# Building a nanobody interface on an EthD domain-containing protein, one replacement at a time

The target was a bacterial EthD domain-containing protein, and the sequence used may be a single domain of it. The binder was a nanobody, a single antibody domain that reaches its target mainly through three loops called CDR1, CDR2 and CDR3. Every structure and every outcome below was computed; none was measured in an assay.

Target sequence: MQSGVIVLYNQPKDTAAFEQYYAEKHVPLFASHAQEIGVTRVELVKFAATIDGQRPTLYRMADLRWESRAALERGIATPGFKAVAADLANFATGGVTVLIGGKTN

Starting nanobody sequence: QVQLVESGGGLVQAGGSLRLSCAASGFTVSDNNMHWYRQAPGKEREWVAAIYKINDETHYADSVKGRFTISRDNAKNTVYLQMNSLKPEDTAVYYCNVFVRVTADLFELYWGQGTQVTVSS

A model of the two together, with the target as the first chain:
Amino acid sequence: MQSGVIVLYNQPKDTAAFEQYYAEKHVPLFASHAQEIGVTRVELVKFAATIDGQRPTLYRMADLRWESRAALERGIATPGFKAVAADLANFATGGVTVLIGGKTN
Amino acid sequence: QVQLVESGGGLVQAGGSLRLSCAASGFTVSDNNMHWYRQAPGKEREWVAAIYKINDETHYADSVKGRFTISRDNAKNTVYLQMNSLKPEDTAVYYCNVFVRVTADLFELYWGQGTQVTVSS
């Protein structure tokens, strides 16, 4: 059964600084550990607006997928995942929520 | 389109050598960390070796250190696994893989189809 981690970023204090660090540091750091972590697919999303056209409280999301819950459990316990999680403090100035989920169908 | 094609497997006596190749297309090998894995019958896939983008830094599983060497030829966009002093326990299908950015917002892990290595006693 496919399982995943959803990372939800709140609006940062400085979006330009967030985007620069994210692209130049955080994403490359994650990619360098991807095989250790065992993630099979990552999709990145930047939110534009709420459905009624207002500024959303969430800024970005990352959708990380594993082939199974067992693989996810091993992956989040790795030193690589812990290093990536620790890096969030360097750029996620509006805060971040990290959730485990899976497909229900 | 990202593709990895392994070759060079075969039947070899214990103590012998083989060189595996992983020919890559759809991405540049030197821009990515490349890995070898293997899977023996009835077992889970296990990590064997990696060559990292930065400074061609190499890493090996304890079970293969000193016997296996990972390398790459950037002009041929190909990764190699030189396997020396082979043991029956090295019998497995060998896969290369890469975690690559396929679009601005999407990353995927790709595997080759694998090449069989059989080490007889």

Residues are numbered sequentially along each chain, not by an antibody numbering scheme.

In the starting model, the nanobody sat over a patch formed by a target helix (Val27, Phe30, Ala31, Ala34, Gln35) and a neighboring strand (Thr40 to Leu44). CDR3 did most of the work. Its backbone paired with the target strand through hydrogen bonds from Asp105 to Leu44, Phe107 to Val42 and Leu109 to Thr40. The side chain of Phe99 lay in the greasy part of the patch, against Phe30, Ala31, Ala34, Val39 and Val42, while Phe107 covered Val27, Val42 and Leu44. Glu108 formed a salt bridge with the target's Arg41, and Leu106 rested on Arg41 and Glu43.

Outside CDR3, His35 in CDR1 touched Gln35 of the target. Two framework residues also took part: Tyr37 hydrogen-bonded to the backbone of Gln35, and Glu44 formed a salt bridge with Arg74.

Each trial below altered the best design so far, and a replacement was kept only if predicted binding improved.

## Trial 1: p.Leu109Phe

Leu109, near the end of CDR3, paired with the target's Thr40 through its backbone and rested its side chain on the same residue. The replacement put a larger, aromatic side chain there.

Predicted binding was much weaker, and Leu109 stayed. The model found no dependable placement for the variant, so its contacts cannot be read. The extra bulk of phenylalanine may have been hard to fit so close to the target strand.

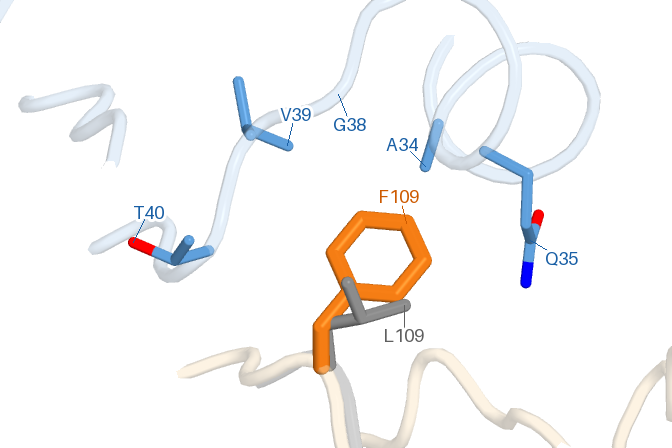
Close-up of p.Leu109Phe with target residues Ala34, Gln35, Gly38, Val39 and Thr40; the old side chain is gray, the new one orange and the target's residues blue. Each close-up shows one of several predicted models, with close polar atoms joined by dashes; the discussion ignores those that don't recur across predictions.

## Trial 2: p.Asp105Thr

Asp105 sat at the other end of the paired stretch, where its backbone bonded to that of Leu44 and its side chain lay against the same leucine. Threonine is similar in size but carries no charge.

The variant underperformed in silico by a wide margin, so Asp105 was retained. Again no reliable pose emerged. Threonine has the same backbone groups for pairing, so the earlier contacts do not explain the size of the drop.

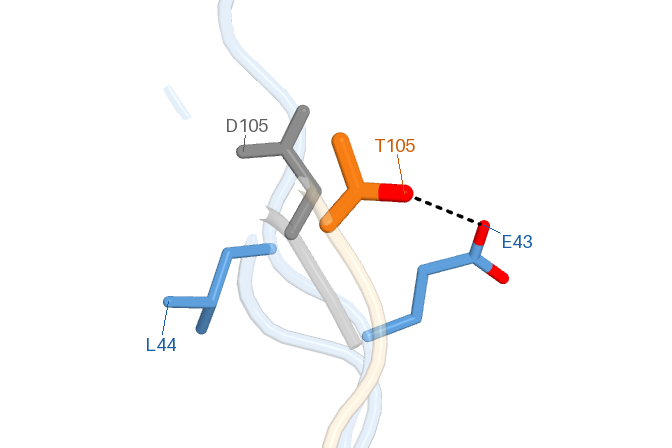
Close-up of p.Asp105Thr with target residues Glu43 and Leu44.

## Trial 3: p.Asp105Phe, p.Leu106Gln and p.Leu109Val

Three CDR3 positions changed together. Asp105 and Leu109 held the backbone pairings with Leu44 and Thr40, and Leu106 rested on the target's Arg41 and Glu43. The set brought in an aromatic ring, a polar amide and a smaller hydrophobic side chain.

In silico, the triple variant fell far short of the best design so far, and none of its replacements was carried forward. The model gave no trustworthy arrangement of the new side chains. With three changes made at once, the loss cannot be assigned to any one of them.

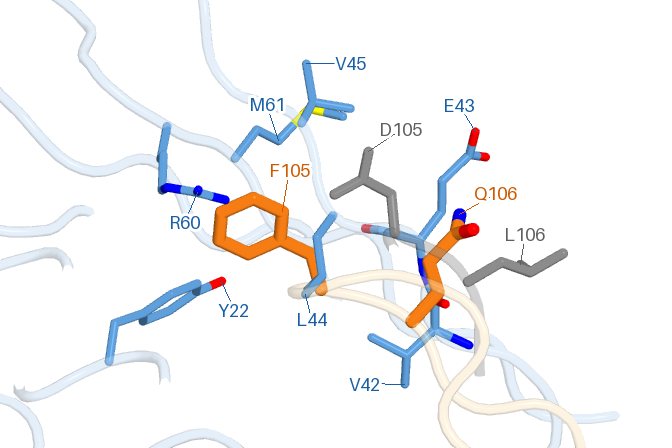
Close-up of p.Asp105Phe and p.Leu106Gln, laid onto the earlier design's pose, with target residues including Val42, Glu43, Leu44 and Arg60.

## Trial 4: p.Glu108Asp

Glu108 formed the salt bridge with the target's Arg41. Aspartate has the same negative charge on a side chain one carbon shorter.

That small change came with much weaker predicted binding, and Glu108 remained. No confident contacts could be assigned to Asp108. Since the charge was unchanged, the shorter reach toward Arg41 is a plausible reason.

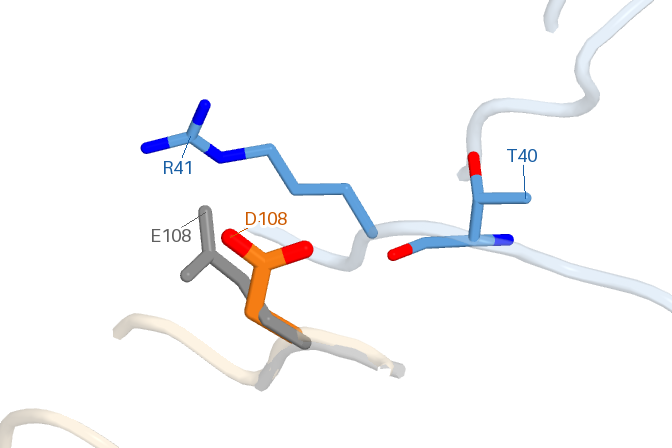
Close-up of p.Glu108Asp with target residues Thr40 and Arg41.

## Trial 5: p.Phe107Ile

Phe107 was central to the interface: its side chain covered Val27, Val42 and Leu44, and its backbone paired with Val42. Isoleucine is also hydrophobic, but smaller and branched close to the backbone.

Predicted binding dropped sharply, so the design kept Phe107. The computed pose was too uncertain to show what Ile107 touched. Greasiness alone was apparently not enough here, and the shorter, branched shape may have filled the space poorly.

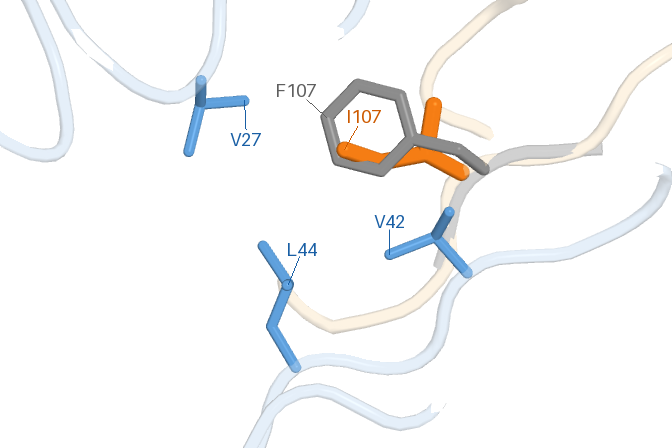
Close-up of p.Phe107Ile with target residues Val27, Val42 and Leu44.

## Trial 6: p.Phe107Met

The same position was tested with methionine, which is hydrophobic, long and unbranched. The residue being replaced was again Phe107, with its contacts to Val27, Val42 and Leu44 and its backbone pairing to Val42.

This time predicted binding was stronger, and Met107 became part of the best design so far. It kept every one of those contacts. Nearby, Glu108 now lay against Arg41 as well as bridging to it, while the distant salt bridge between the binder's Glu44 and the target's Arg74 disappeared. A flexible, unbranched side chain may have suited this hydrophobic spot better than a rigid ring.

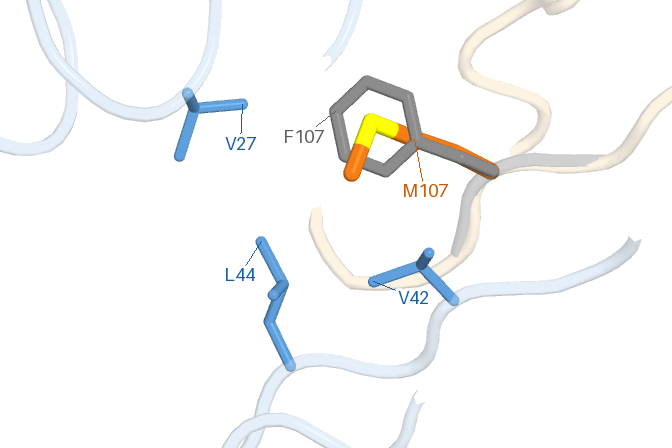
Close-up of p.Phe107Met with target residues Val27, Val42 and Leu44.

## Trial 7: p.Arg101Tyr, p.Leu106Ile and p.Glu108Arg

Another CDR3 trio followed. Arg101 only grazed Val27 and Leu44, Leu106 rested on Arg41 and Glu43, and Glu108 held its salt bridge with Arg41. The last replacement reversed the charge at position 108.

The trio was far behind the best design so far in silico, and all three original residues were kept. No settled pose was available. Placing an arginine opposite the target's own Arg41 may have contributed through repulsion, but this trial could not separate that effect from the other two changes.

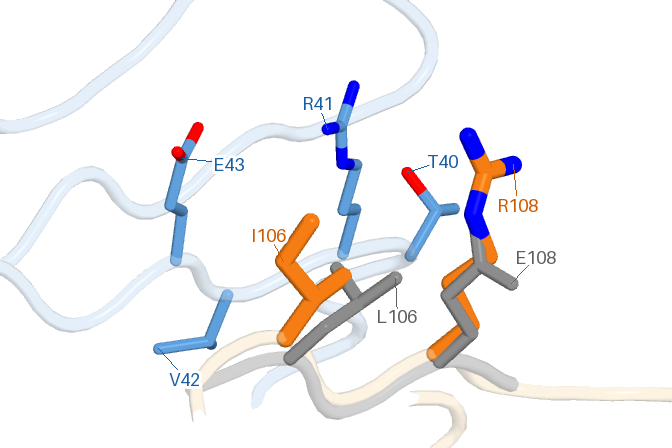
Close-up of p.Leu106Ile and p.Glu108Arg with target residues Thr40, Arg41, Val42 and Glu43.

## Trial 8: p.Tyr52Lys

Attention moved to CDR2, where Tyr52 made no lasting contact with the target. Lysine replaced its aromatic ring with a long, positively charged chain.

The variant outperformed its parent in silico, and Lys52 was carried forward. Its side chain hydrogen-bonded to the backbone of the target's Ser32, a contact tyrosine had not made. That added polar contact is the likeliest reason for the gain.

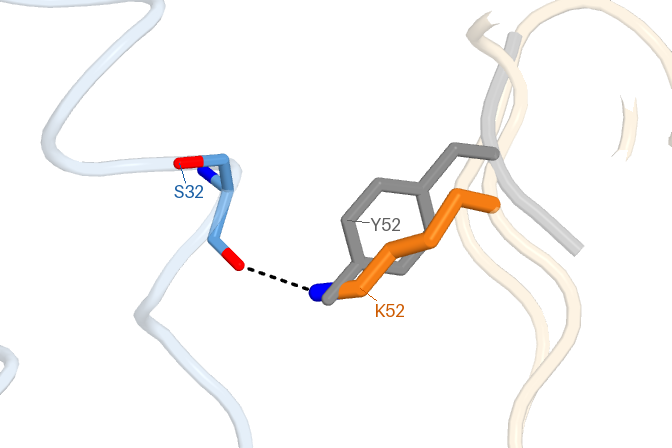
Close-up of p.Tyr52Lys with target residue Ser32.

## Trial 9: p.Asn97Thr

Asn97, at the start of CDR3, hydrogen-bonded to the target's Gln35. Threonine is smaller and still polar, but lacks the amide.

Predicted binding was essentially unchanged, so the best design so far kept Asn97. Thr97 exchanged the hydrogen bond for simple packing against Gln35. Tyr37 and Leu109 also moved onto Gln35, and Leu106 onto Glu43, while Phe99 lost its contact with Val39. These gains and losses may roughly have canceled out.

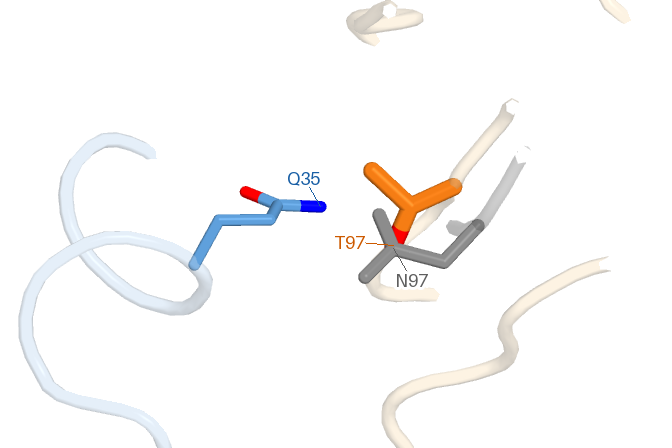
Close-up of p.Asn97Thr with target residue Gln35.

## Trial 10: p.Asn97Asp

Asn97 was replaced again, this time by aspartate, which is nearly the same size but negatively charged. The contact at stake was the same hydrogen bond to Gln35.

Predicted binding was weaker, and Asn97 stayed. Asp97 kept no lasting contact with the target. A negative charge may simply have suited the neutral Gln35 less well than an uncharged side chain did.

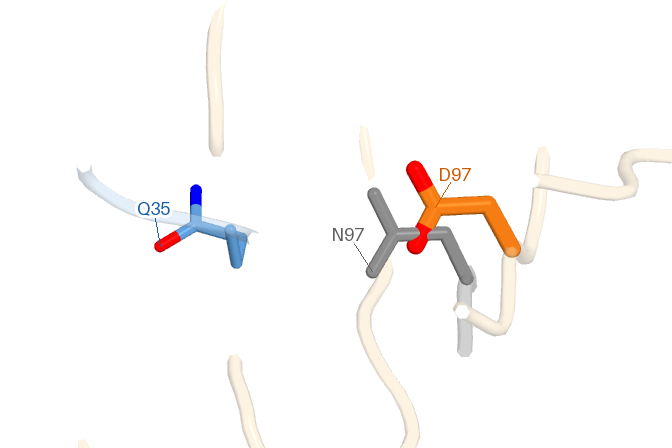
Close-up of p.Asn97Asp with target residue Gln35.

## Trial 11: p.Leu109Thr

Leu109 still paired with Thr40 through its backbone and rested against it. Threonine offered a smaller side chain with a hydroxyl group.

In silico, the two designs came out about level, and Leu109 was retained. Thr109 preserved both contacts with Thr40, and its side chain added a hydrogen bond to the backbone of Val39. Meanwhile, Asn97 lost its hydrogen bond to Gln35, which may have offset the gain.

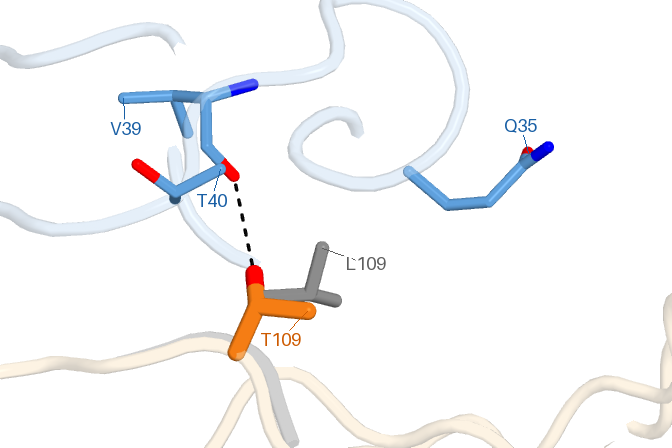
Close-up of p.Leu109Thr with target residues Gln35, Val39 and Thr40.

## Trial 12: p.Phe99Ile

Phe99 filled the hydrophobic patch made by Phe30, Ala31, Ala34, Val39 and Val42. Isoleucine kept the greasy character but gave up the ring and some of the size.

The replacement underperformed in silico, and Phe99 remained. Ile99 reached only Ala34 and Gln35, and Met107 lost its contact with Val27. The smaller side chain probably covered too little of the patch.

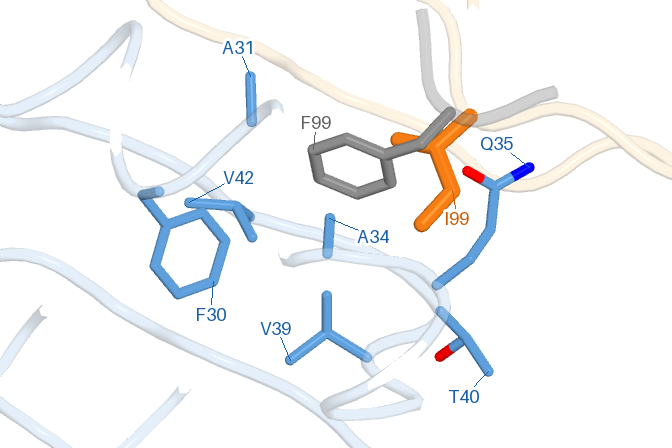
Close-up of p.Phe99Ile with target residues including Phe30, Ala31, Ala34, Gln35 and Val42.

## Trial 13: p.Phe99Leu

Leucine was then tried in place of Phe99, against the same five hydrophobic target residues. It too is hydrophobic, smaller than phenylalanine and without a ring.

Predicted binding was much weaker, so Phe99 was kept once more. Leu99 made only light contact with Ala34 and Val39, and Met107 again lost Val27. New contacts from Tyr37 to Gln35 and from Leu106 to Glu43 did not make up for this. As with isoleucine, the loss of aromatic bulk is the probable reason.

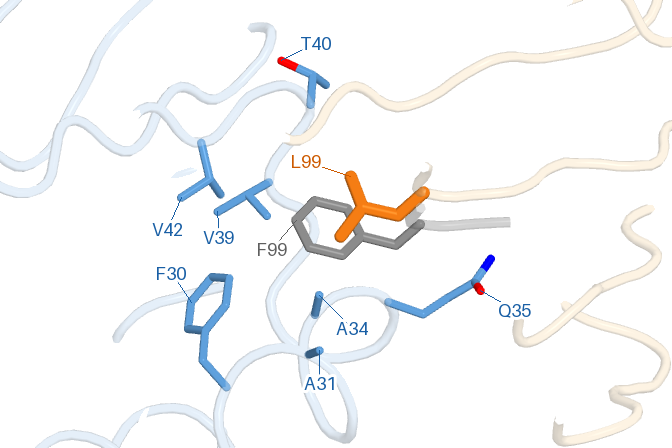
Close-up of p.Phe99Leu with target residues including Phe30, Ala31, Ala34, Val39 and Val42.

## Trial 14: p.Lys52Ser

In CDR2, Lys52 hydrogen-bonded to the backbone of Ser32. Serine is polar too, but much shorter and uncharged.

Predicted binding was weaker, and Lys52 stayed in the design. Ser52 made no stable contact with the target, probably because it was too short to reach Ser32.

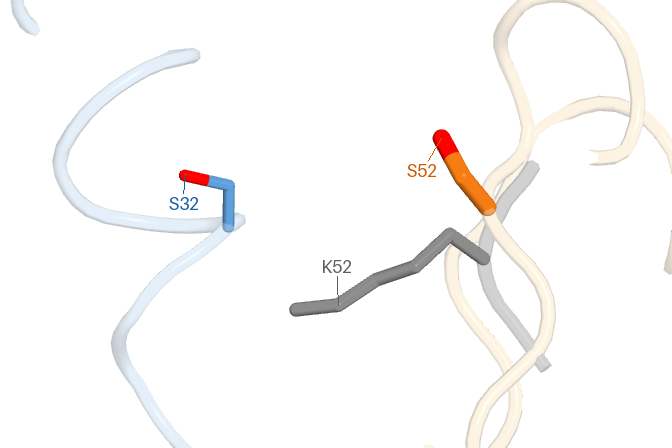
Close-up of p.Lys52Ser with target residue Ser32.

## Trial 15: p.Asn97Thr, p.Val102Leu and p.Leu106Ile

Three CDR3 replacements were combined. Asn97 hydrogen-bonded to Gln35, Val102 had no steady contact with the target, and Leu106 lay against Arg41. All three new side chains were uncharged.

The combination gave stronger predicted binding, and all three replacements were carried forward. Thr97 packed against Gln35, where Tyr37 and Leu109 joined it, and Leu109 also reached Val39. Ile106 made only light contact with Arg41, Val42 and Glu43, and Leu102 made none that lasted. Thr97 alone had left the prediction unchanged in Trial 9, so the gain seems to have needed at least one of its partners; which one is unknown.

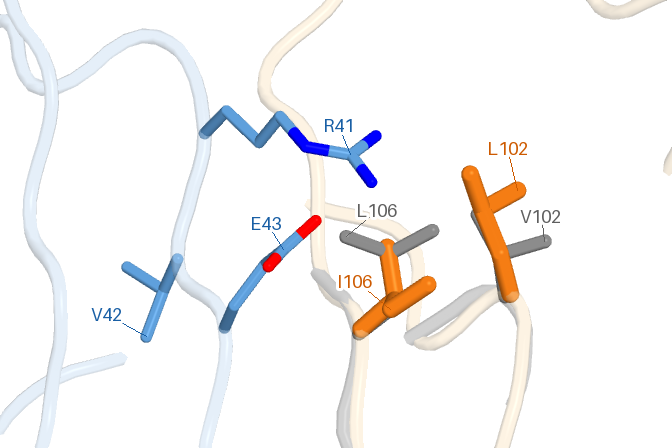
Close-up of p.Leu106Ile and p.Val102Leu with target residues Arg41, Val42 and Glu43.

## Trial 16: p.Phe99Lys, p.Ile106Trp and p.Glu108Ile

This set put a charged side chain in place of Phe99, which lay against Phe30, Ala31, Ala34 and Val42. It also enlarged Ile106, which lightly touched the strand, and removed the charge of Glu108, the partner of Arg41.

Predicted binding was far weaker, and none of the three was adopted. No dependable pose came out of the model. A charged lysine facing a hydrophobic patch and the loss of the acidic partner for Arg41 could both have hurt, but their shares cannot be separated.

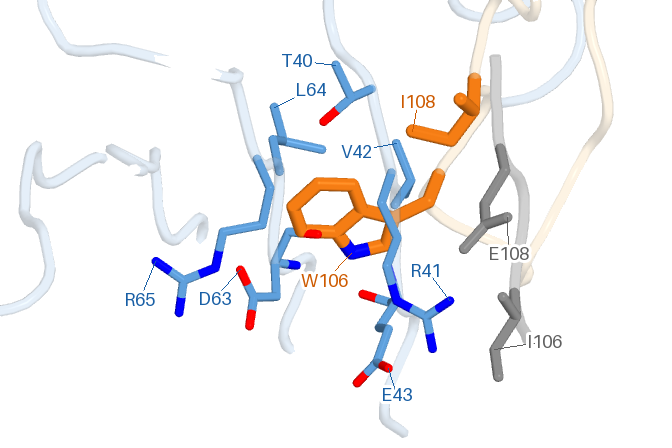
Close-up of p.Ile106Trp and p.Glu108Ile, laid onto the earlier design's pose, with target residues including Thr40, Arg41, Val42 and Glu43.

## Trial 17: p.Glu108Arg

Here the charge reversal at position 108 was tested alone. Glu108 both rested on Arg41 and formed a salt bridge with it.

The variant underperformed in silico, though less severely than the trio that had included the same replacement, and Glu108 was kept. Arg108 still lay against Arg41, but the salt bridge was gone. Two positive charges facing each other would be expected to repel.

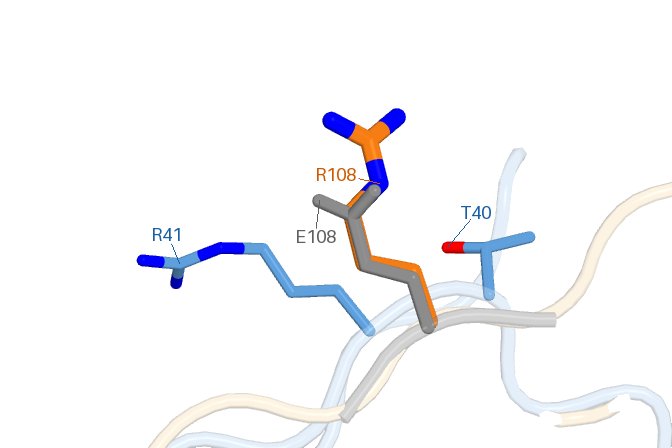
Close-up of p.Glu108Arg with target residues Thr40 and Arg41.

## The best design overall

The best design was the one produced in Trial 15. It carried p.Tyr52Lys, p.Asn97Thr, p.Val102Leu, p.Leu106Ile and p.Phe107Met, and its predicted binding was far stronger than that of the starting nanobody.

Final nanobody sequence: QVQLVESGGGLVQAGGSLRLSCAASGFTVSDNNMHWYRQAPGKEREWVAAIKKINDETHYADSVKGRFTISRDNAKNTVYLQMNSLKPEDTAVYYCTVFVRLTADIMELYWGQGTQVTVSS

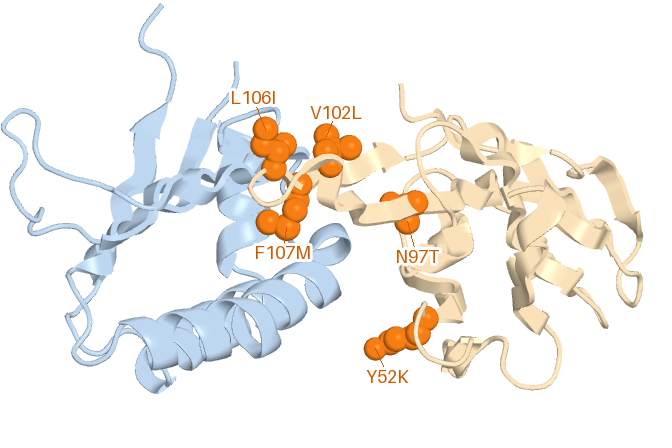
The whole final complex, with the target in pale blue, the binder in pale orange and the side chains that differ from the start as orange spheres.

## What this target wants from a binder

The predictions favored a CDR3 that pairs with the target strand through its backbone at positions 105, 107 and 109, while its side chains cover the hydrophobic patch beside it.

Position 99 called for a large aromatic side chain: phenylalanine covered Phe30, Ala31, Ala34 and Val42, whereas isoleucine and leucine both fell short. Position 107 favored long, unbranched methionine over phenylalanine, and isoleucine did badly.

Position 108 needed an acid with enough reach to meet Arg41. Glutamate served, while shorter aspartate and positively charged arginine both weakened the prediction. Aspartate was the better choice at position 105, although the contacts do not show why threonine did so poorly.

Position 109 accepted leucine or threonine about equally, but not phenylalanine. Facing Gln35, position 97 tolerated uncharged asparagine or threonine and disfavored aspartate. In CDR2, lysine at position 52 was preferred to tyrosine or serine, though its bond to Ser32 was not among the steady contacts of the final model.

Some questions remain open. Replacements at 101, 102 and 106 were tested only in combinations, so their separate effects are unknown. His35, Tyr37 and Trp111 all touched Gln35 in the final model but were never varied. For a new design, the predictions favor keeping the strand pairing, the aromatic at 99 and the glutamate at 108, and avoiding small side chains at 99 or a positive charge opposite Arg41.